Researcher: The target is the transcriptional regulator MraZ from Azospirillaceae: MAVFLSTYLNKVDKKGRVSVPSQFRTVLAKQSPEGTATGLVVFRSLQFSALEACSPEHMEKLAADLEQMDISAEERDLYEMTIFGDSVQLPVDGDGRILLPQDLMDYAGITEQASFVGRSKTFQIWEPGAYQARVEEARAQSRASGISLSSISSARRAAASPSKD

The starting design is a 72-residue minibinder: MSEKEVKKIYKESLKEMKKLIKEGAPITEVNKLVLEFKKKQQKAQSNEKLFKLFAKYHKKLIKLRNKYEKQQ

Predicted structure:
Amino acid sequence: MAVFLSTYLNKVDKKGRVSVPSQFRTVLAKQSPEGTATGLVVFRSLQFSALEACSPEHMEKLAADLEQMDISAEERDLYEMTIFGDSVQLPVDGDGRILLPQDLMDYAGITEQASFVGRSKTFQIWEPGAYQARVEEARAQSRASGISLSSISSARRAAASPSKD
Amino acid sequence: MSEKEVKKIYKESLKEMKKLIKEGAPITEVNKLVLEFKKKQQKAQSNEKLFKLFAKYHKKLIKLRNKYEKQQ
């Protein structure tokens, strides 16, 4: 299974055009149906002043996951509106670049440079200074909260041994 | 919140940024300041006019930070 790893810094031109890292384009291409142009879906992060990015195929998985959530109709409408309705599909051009709409750039605070941040199954697009500041906050929070690699392994073992009921 | 209040927030942030630069603070401290300004902008996201005004000021702070970073 291909995942988005690492952080890459790319220049954004005055029109909002920016290269998607080649490593990320490889992952997107592997998720695209054969013979189709590589696509990218971008939407505003609900948690951060940043953009979320993924393949159209991943958006289908998110839609299926949303259907399985035990939430009110009102909450479901909010998710559908803010993630799916507010998203944009951006073509990746022949040079590997996308054109970020200005309203999304304003939301994330992106101007001259963008950090492309791997998040396993998806990636994010950040203003680089904001990302640096967030990483420092997260590292401090992680030390205080006690999260660890071993906690991830323990959670997987618990999920793999479900109740027989 | 008004446009005057947005401008006041910007001027306070700019003053603090210039102080950090004069003191030779690490770029990480300047980035924290810019992040705090961005958080205030996000609180205004339901008001398009104010959000765009915050975005204008945010770009000015980033430009000054980038200039400082190149001098490091």

Where do they meet?

Modeller: The binder's second and third helices lie against a largely helical target surface, including D106, Y107 and A133, along with loop residues such as S49 and E127. All structures and outcomes here are predictions, untested by experiment.

Researcher: What do T28->Y and I62->S do to the binder?

Modeller: T28, in helix 2, rests against target E136, and I62, in helix 3, against target E127. The variant ranks lower than the start. Its placement is uncertain, so contacts cannot explain why.

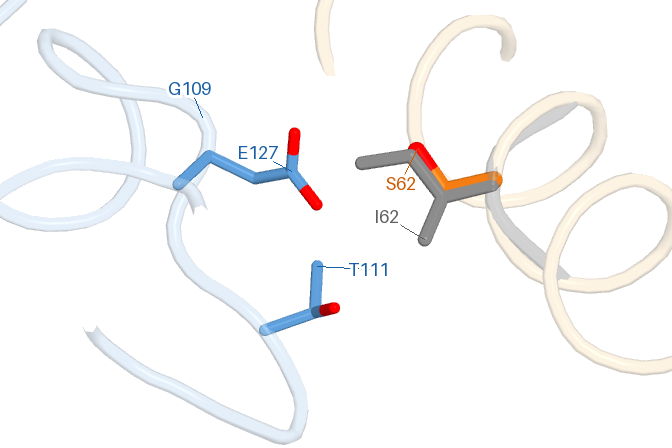
I62->S overlaid on the earlier pose, with the old side chain gray, the new orange, and target G109, T111 and E127 blue. The close-ups each come from a single predicted structure, whose polar contacts are dashed; only those that persist from model to model count as bonds in the text.

Researcher: And L35->M, K38->G, Q41->A and I62->Y?

Modeller: Along helix 2, L35 touches target A133 and Q41 grazes target D106, while K38 lies against target S49 and A108 and hydrogen-bonds to the backbone of D106 and Y107. I62 meets target E127. Predicted binding is weaker, with no reliable placement. Glycine may cost side-chain bonds and helix stability, though its effect is not isolated.

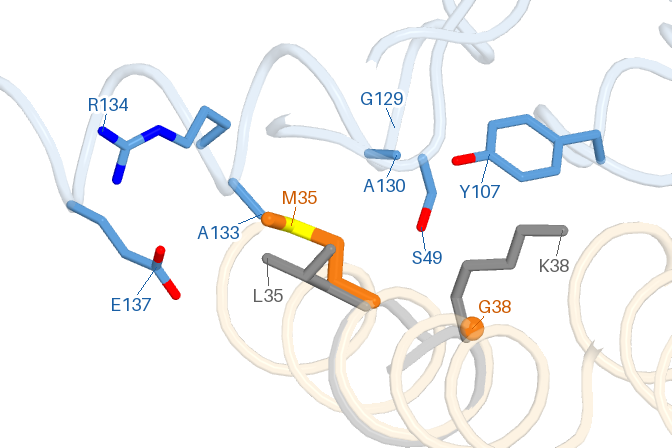
K38->G and L35->M overlaid on the earlier pose, near target S49, Y107 and A133.

Researcher: What about K38->N, Q42->V, R65->L and N66->H?

Modeller: Near K38's backbone bonds, Q42 hydrogen-bonds to target S49 and the Y107 backbone. In helix 3, R65 forms a salt bridge with target E127, and N66 hydrogen-bonds to target E112. This is a poorer predicted binder, so the start remains the running best. Its docking is unresolved, perhaps because so many polar partners change together.

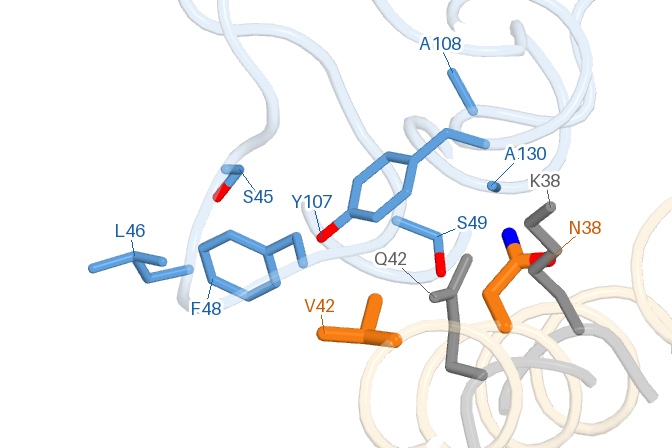
K38->N and Q42->V beside target S49, Y107 and A108.

Researcher: How does K39->E fare?

Modeller: K39, in helix 2, forms a salt bridge with target E137. Reversing its charge is computed to be favorable, giving a new running best. E39 sits near the like-charged E137, so this contact does not explain the gain.

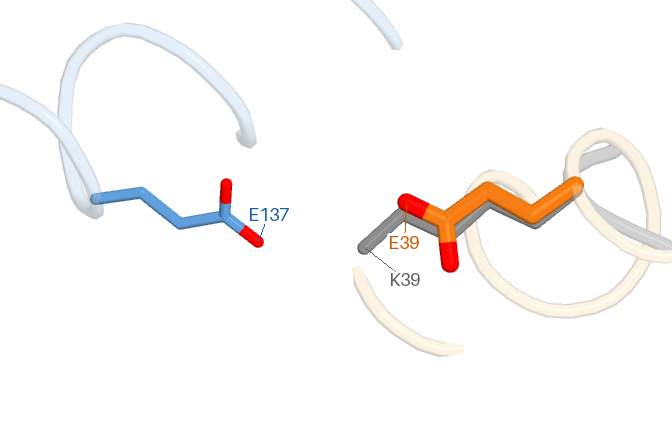
K39->E beside target E137.

Researcher: And F51->L with I62->F?

Modeller: These helix 3 residues lean on target Y107 and E127, respectively. Predicted affinity is much lower, and no dependable pose emerges. Shrinking one hydrophobic side chain while enlarging another may spoil the fit.

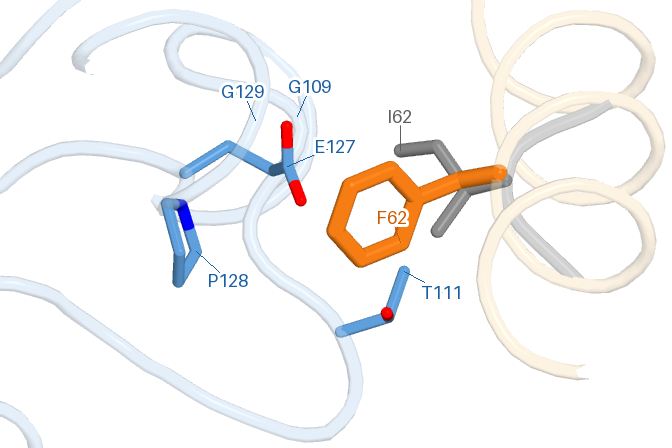
I62->F overlaid on the earlier pose, near target G109, T111 and E127.

Researcher: What does K38->Q do?

Modeller: K38 still touches target S49 and A108 and bonds to the D106 and Y107 backbone. The variant ranks higher and is carried forward. Q38 keeps the S49 contact and hydrogen-bonds to the A108 backbone; binder F51 gains target D106, while binder H58 leaves target G109. A neutral amide, able to donate and accept hydrogen bonds, may suit this backbone better than a charge.

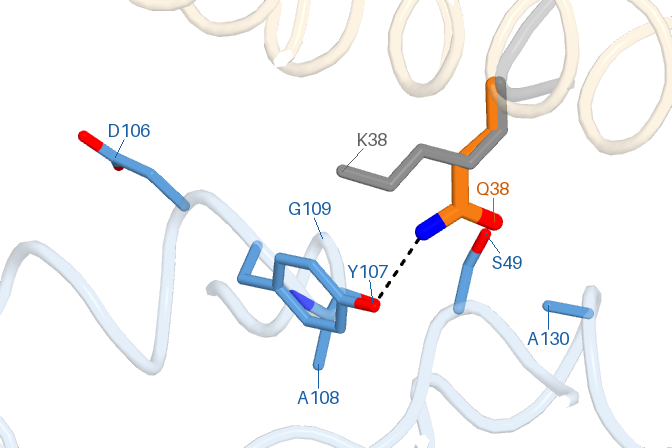
K38->Q among target S49, D106, Y107 and A108.

Researcher: And E39->L?

Modeller: In the running best, E39 forms a salt bridge with target R134, though still near E137. Predicted binding is much weaker, and the pose is uncertain. Leucine cannot pair with arginine, which may account for the loss.

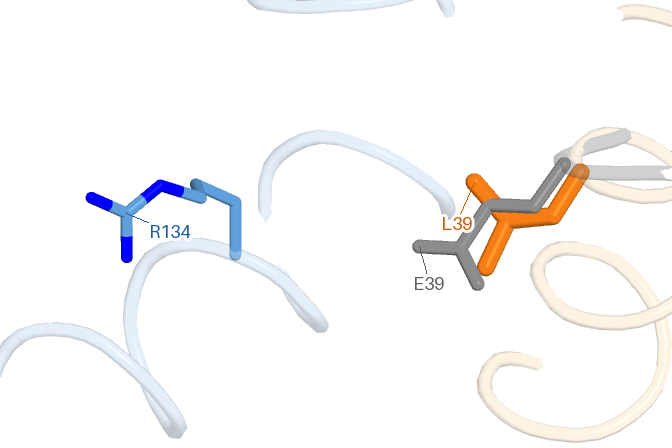
E39->L beside target R134.

Researcher: What about E39->K with Q45->E?

Modeller: E39 pairs with target R134, and Q45, in the binder's loop, rests on target Y107. The combination ranks lower. K39 regains its bridge to target E137, but E45 finds no lasting partner, and binder Q42 loses its packing and backbone bond with Y107, despite a new side-chain bond. Disruption around Y107 may contribute.

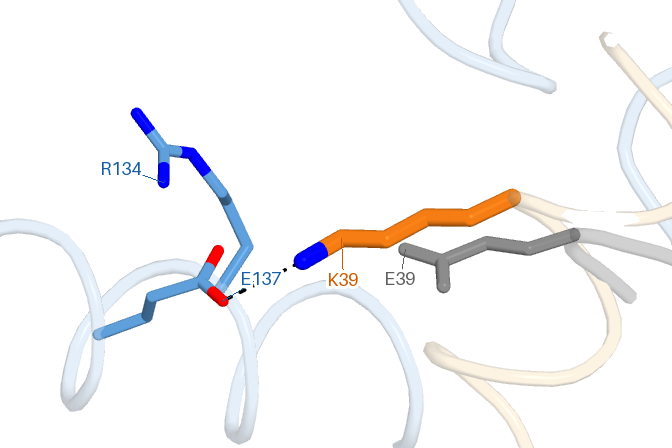
E39->K near target R134 and E137.

Researcher: And Q42->L alone?

Modeller: Q42 both touches and hydrogen-bonds to target S49 and Y107. The variant is a far poorer predicted binder. Leucine lies against target F48 and S49 without those bonds, suggesting that hydrophobic contact cannot replace them.

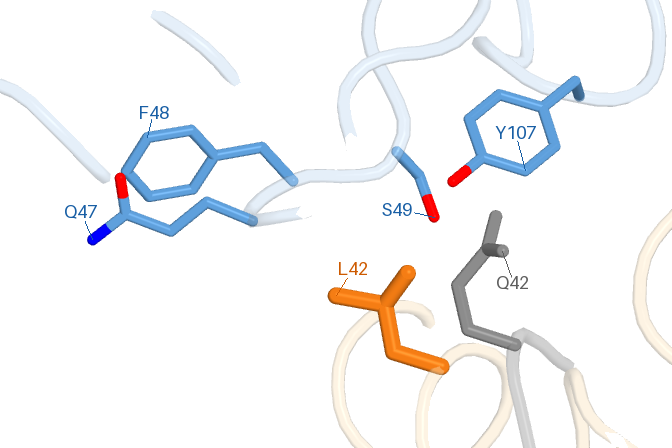
Q42->L beside target F48, S49 and Y107.

Researcher: What happens with Q42->N and E69->Q?

Modeller: Q42 makes those same bonds, while E69, in helix 3, has no stable target partner. Predicted affinity is much higher, and both substitutions are kept. N42 retains the bonds, and Q69 stays unengaged. Binder Q38 adds a bond to the target S49 backbone, binder I62 shifts from target E127 to G109, and binder K59 leaves target T111. The shorter amide may seat helix 2 better, though Q69 could also contribute.

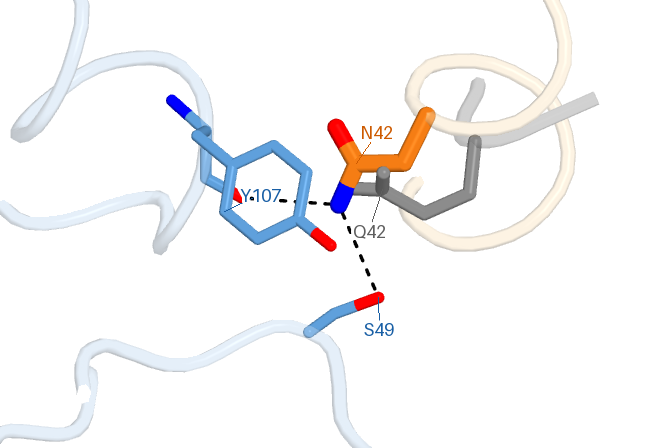
Q42->N beside target S49 and Y107.

Researcher: And N42->A with A55->N?

Modeller: N42 bonds to target S49 and Y107; A55, in helix 3, touches target D106. The pair is computed to be strongly unfavorable. N55 still meets D106, but A42 only brushes S49, and binder Q38 and Q41 lose bonds to the target backbone. Removing the amide plausibly loosens the surrounding network.

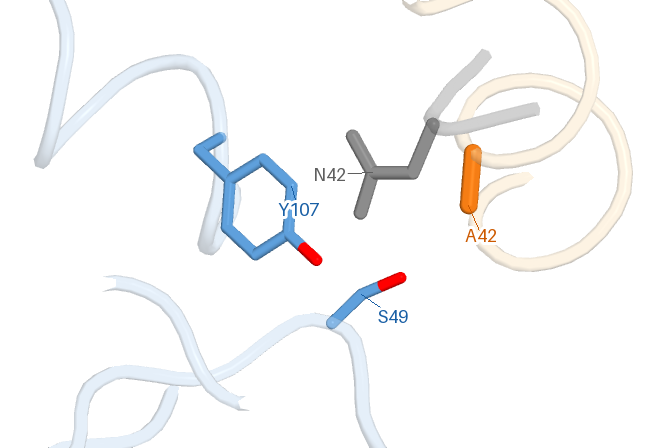
N42->A beside target S49 and Y107.

Researcher: How about A55->D with R65->K?

Modeller: A55 sits against target D106, and R65 pairs with target E127. This variant ranks far lower and cannot be placed reliably. Aspartate may repel D106, or lysine may fail to reproduce arginine's geometry.

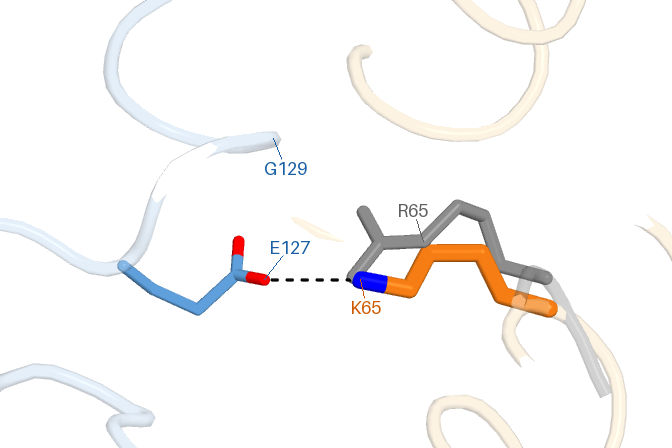
R65->K near target E127 and G129.

Researcher: And V30->L with Q38->M?

Modeller: V30, in helix 2, has no persistent target contact; Q38 bonds to the backbone of target S49, Y107 and A108. Predicted binding is far weaker. L30 remains unengaged, and M38 merely rests against S49 and A108, so the missing hydrogen bonds are the likelier cause.

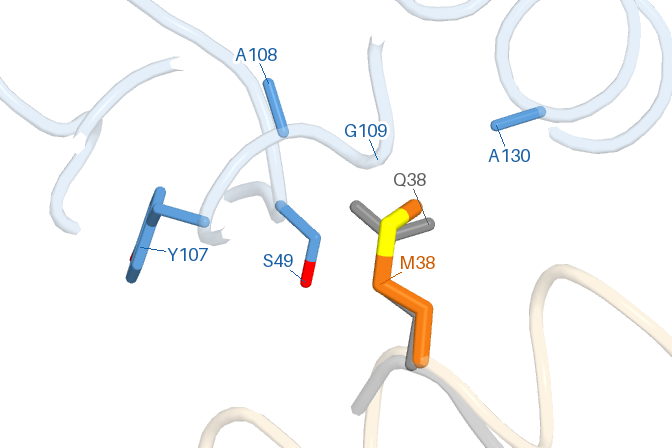
Q38->M among target S49, Y107 and A108.

Researcher: What does R65->H do?

Modeller: It replaces the arginine bridging to target E127. Predicted affinity is much lower, with the binding geometry unresolved. Histidine is shorter and mostly uncharged, so it probably cannot sustain that salt bridge.

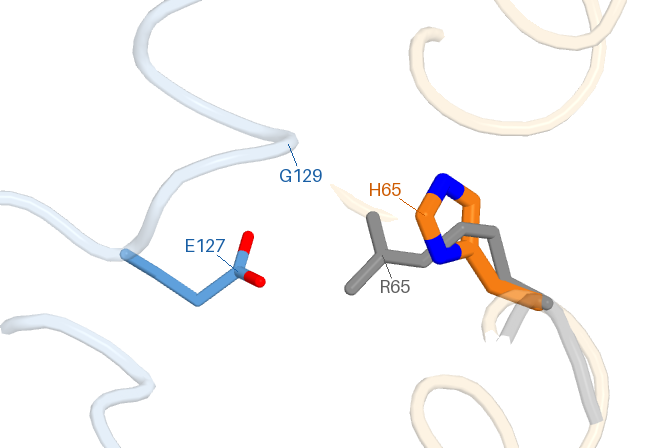
R65->H overlaid on the earlier pose, near target E127 and G129.

Researcher: And Q38->H with E39->Q?

Modeller: Q38 holds the target backbone, while E39 now only grazes target S49. The result is a much poorer predicted binder. H38 keeps the bond to target Y107 but not those to S49 and A108, and Q39 has no steady partner. A rigid ring may match this backbone less well than glutamine, though losing E39's charge could matter too.

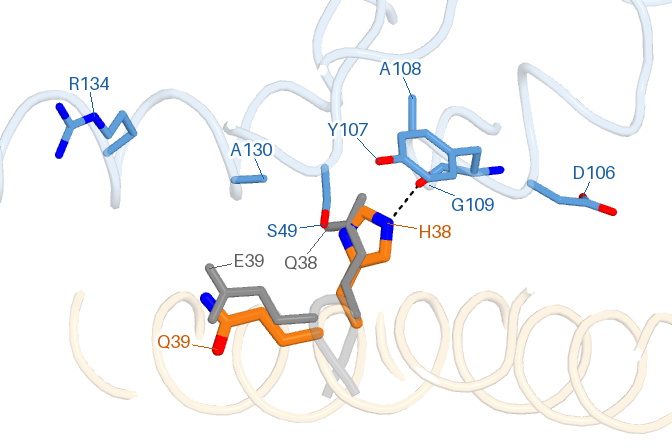
Q38->H and E39->Q near target S49, Y107, A108 and R134.

Researcher: What about T28->S, Q45->Y, E48->K and K59->R?

Modeller: T28 and helix 3's E48 lack steady target contacts here; Q45 touches target Y107, and K59 forms a salt bridge with target D106. The variant ranks higher and becomes the running best. S28 brushes target E136, K48 stays free, and Y45 and R59 keep their predecessors' partners. Aromatic packing on Y107 or arginine's pairing with D106 may help, but no substitution is isolated.

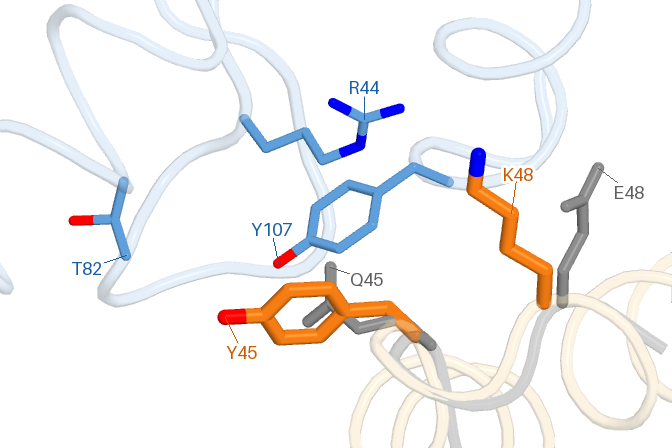
Q45->Y and E48->K with target R44, T82 and Y107.

Researcher: And N31->D?

Modeller: N31, in helix 2, lies against target G129. The substitution is computed to be highly unfavorable. D31 keeps that contact, but binder R65 loses its bridge to target E127. The added negative charge may compete for the arginine or repel nearby target acids.

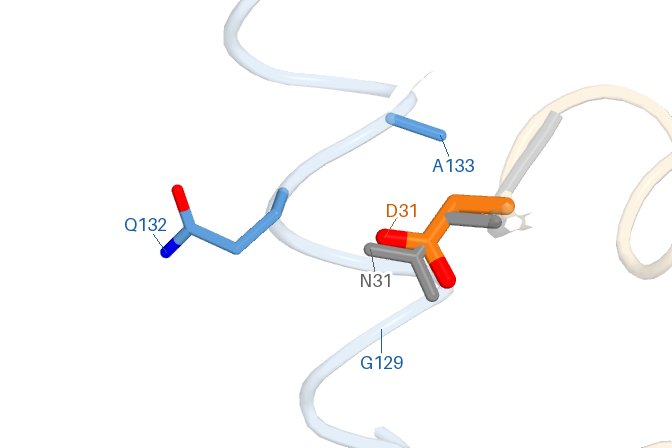
N31->D near target G129, Q132 and A133.

Researcher: Which design is best overall?

Modeller: The one carrying T28->S, K38->Q, K39->E, Q42->N, Q45->Y, E48->K, K59->R and E69->Q. It ranks far higher than the start, with a confidently modelled interface: MSEKEVKKIYKESLKEMKKLIKEGAPISEVNKLVLEFQEKQNKAYSNKKLFKLFAKYHRKLIKLRNKYQKQQ

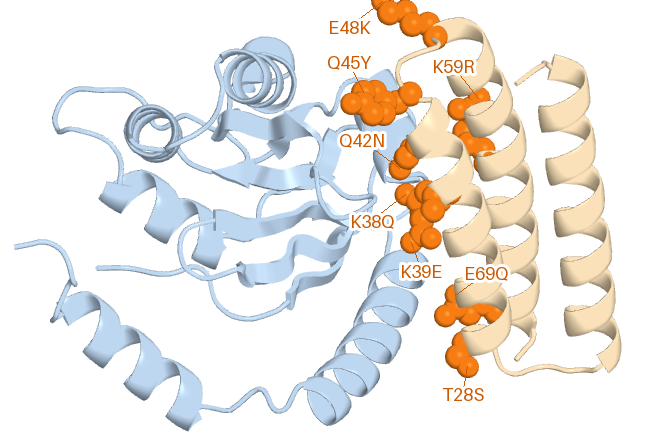
The final complex, with the target pale blue, the binder pale orange and side chains that differ from the start as orange spheres.

Researcher: What does this target want from a binder?

Modeller: The predictions favor amides at binder Q38 and N42, hydrogen-bonding to target S49 and the backbone of Y107 and A108, together with R65 opposite target E127 and a neutral N31. They also favor glutamate over lysine or leucine at 39, although its contacts vary.

Support is less direct for binder Y45 and F51 against target Y107, a small A55 and positive R59 beside target D106, and hydrophobic L35 and I62, because these positions change only in combinations. The predictions argue against nonpolar replacements for the central amides, histidine at 65 and aspartate at 31.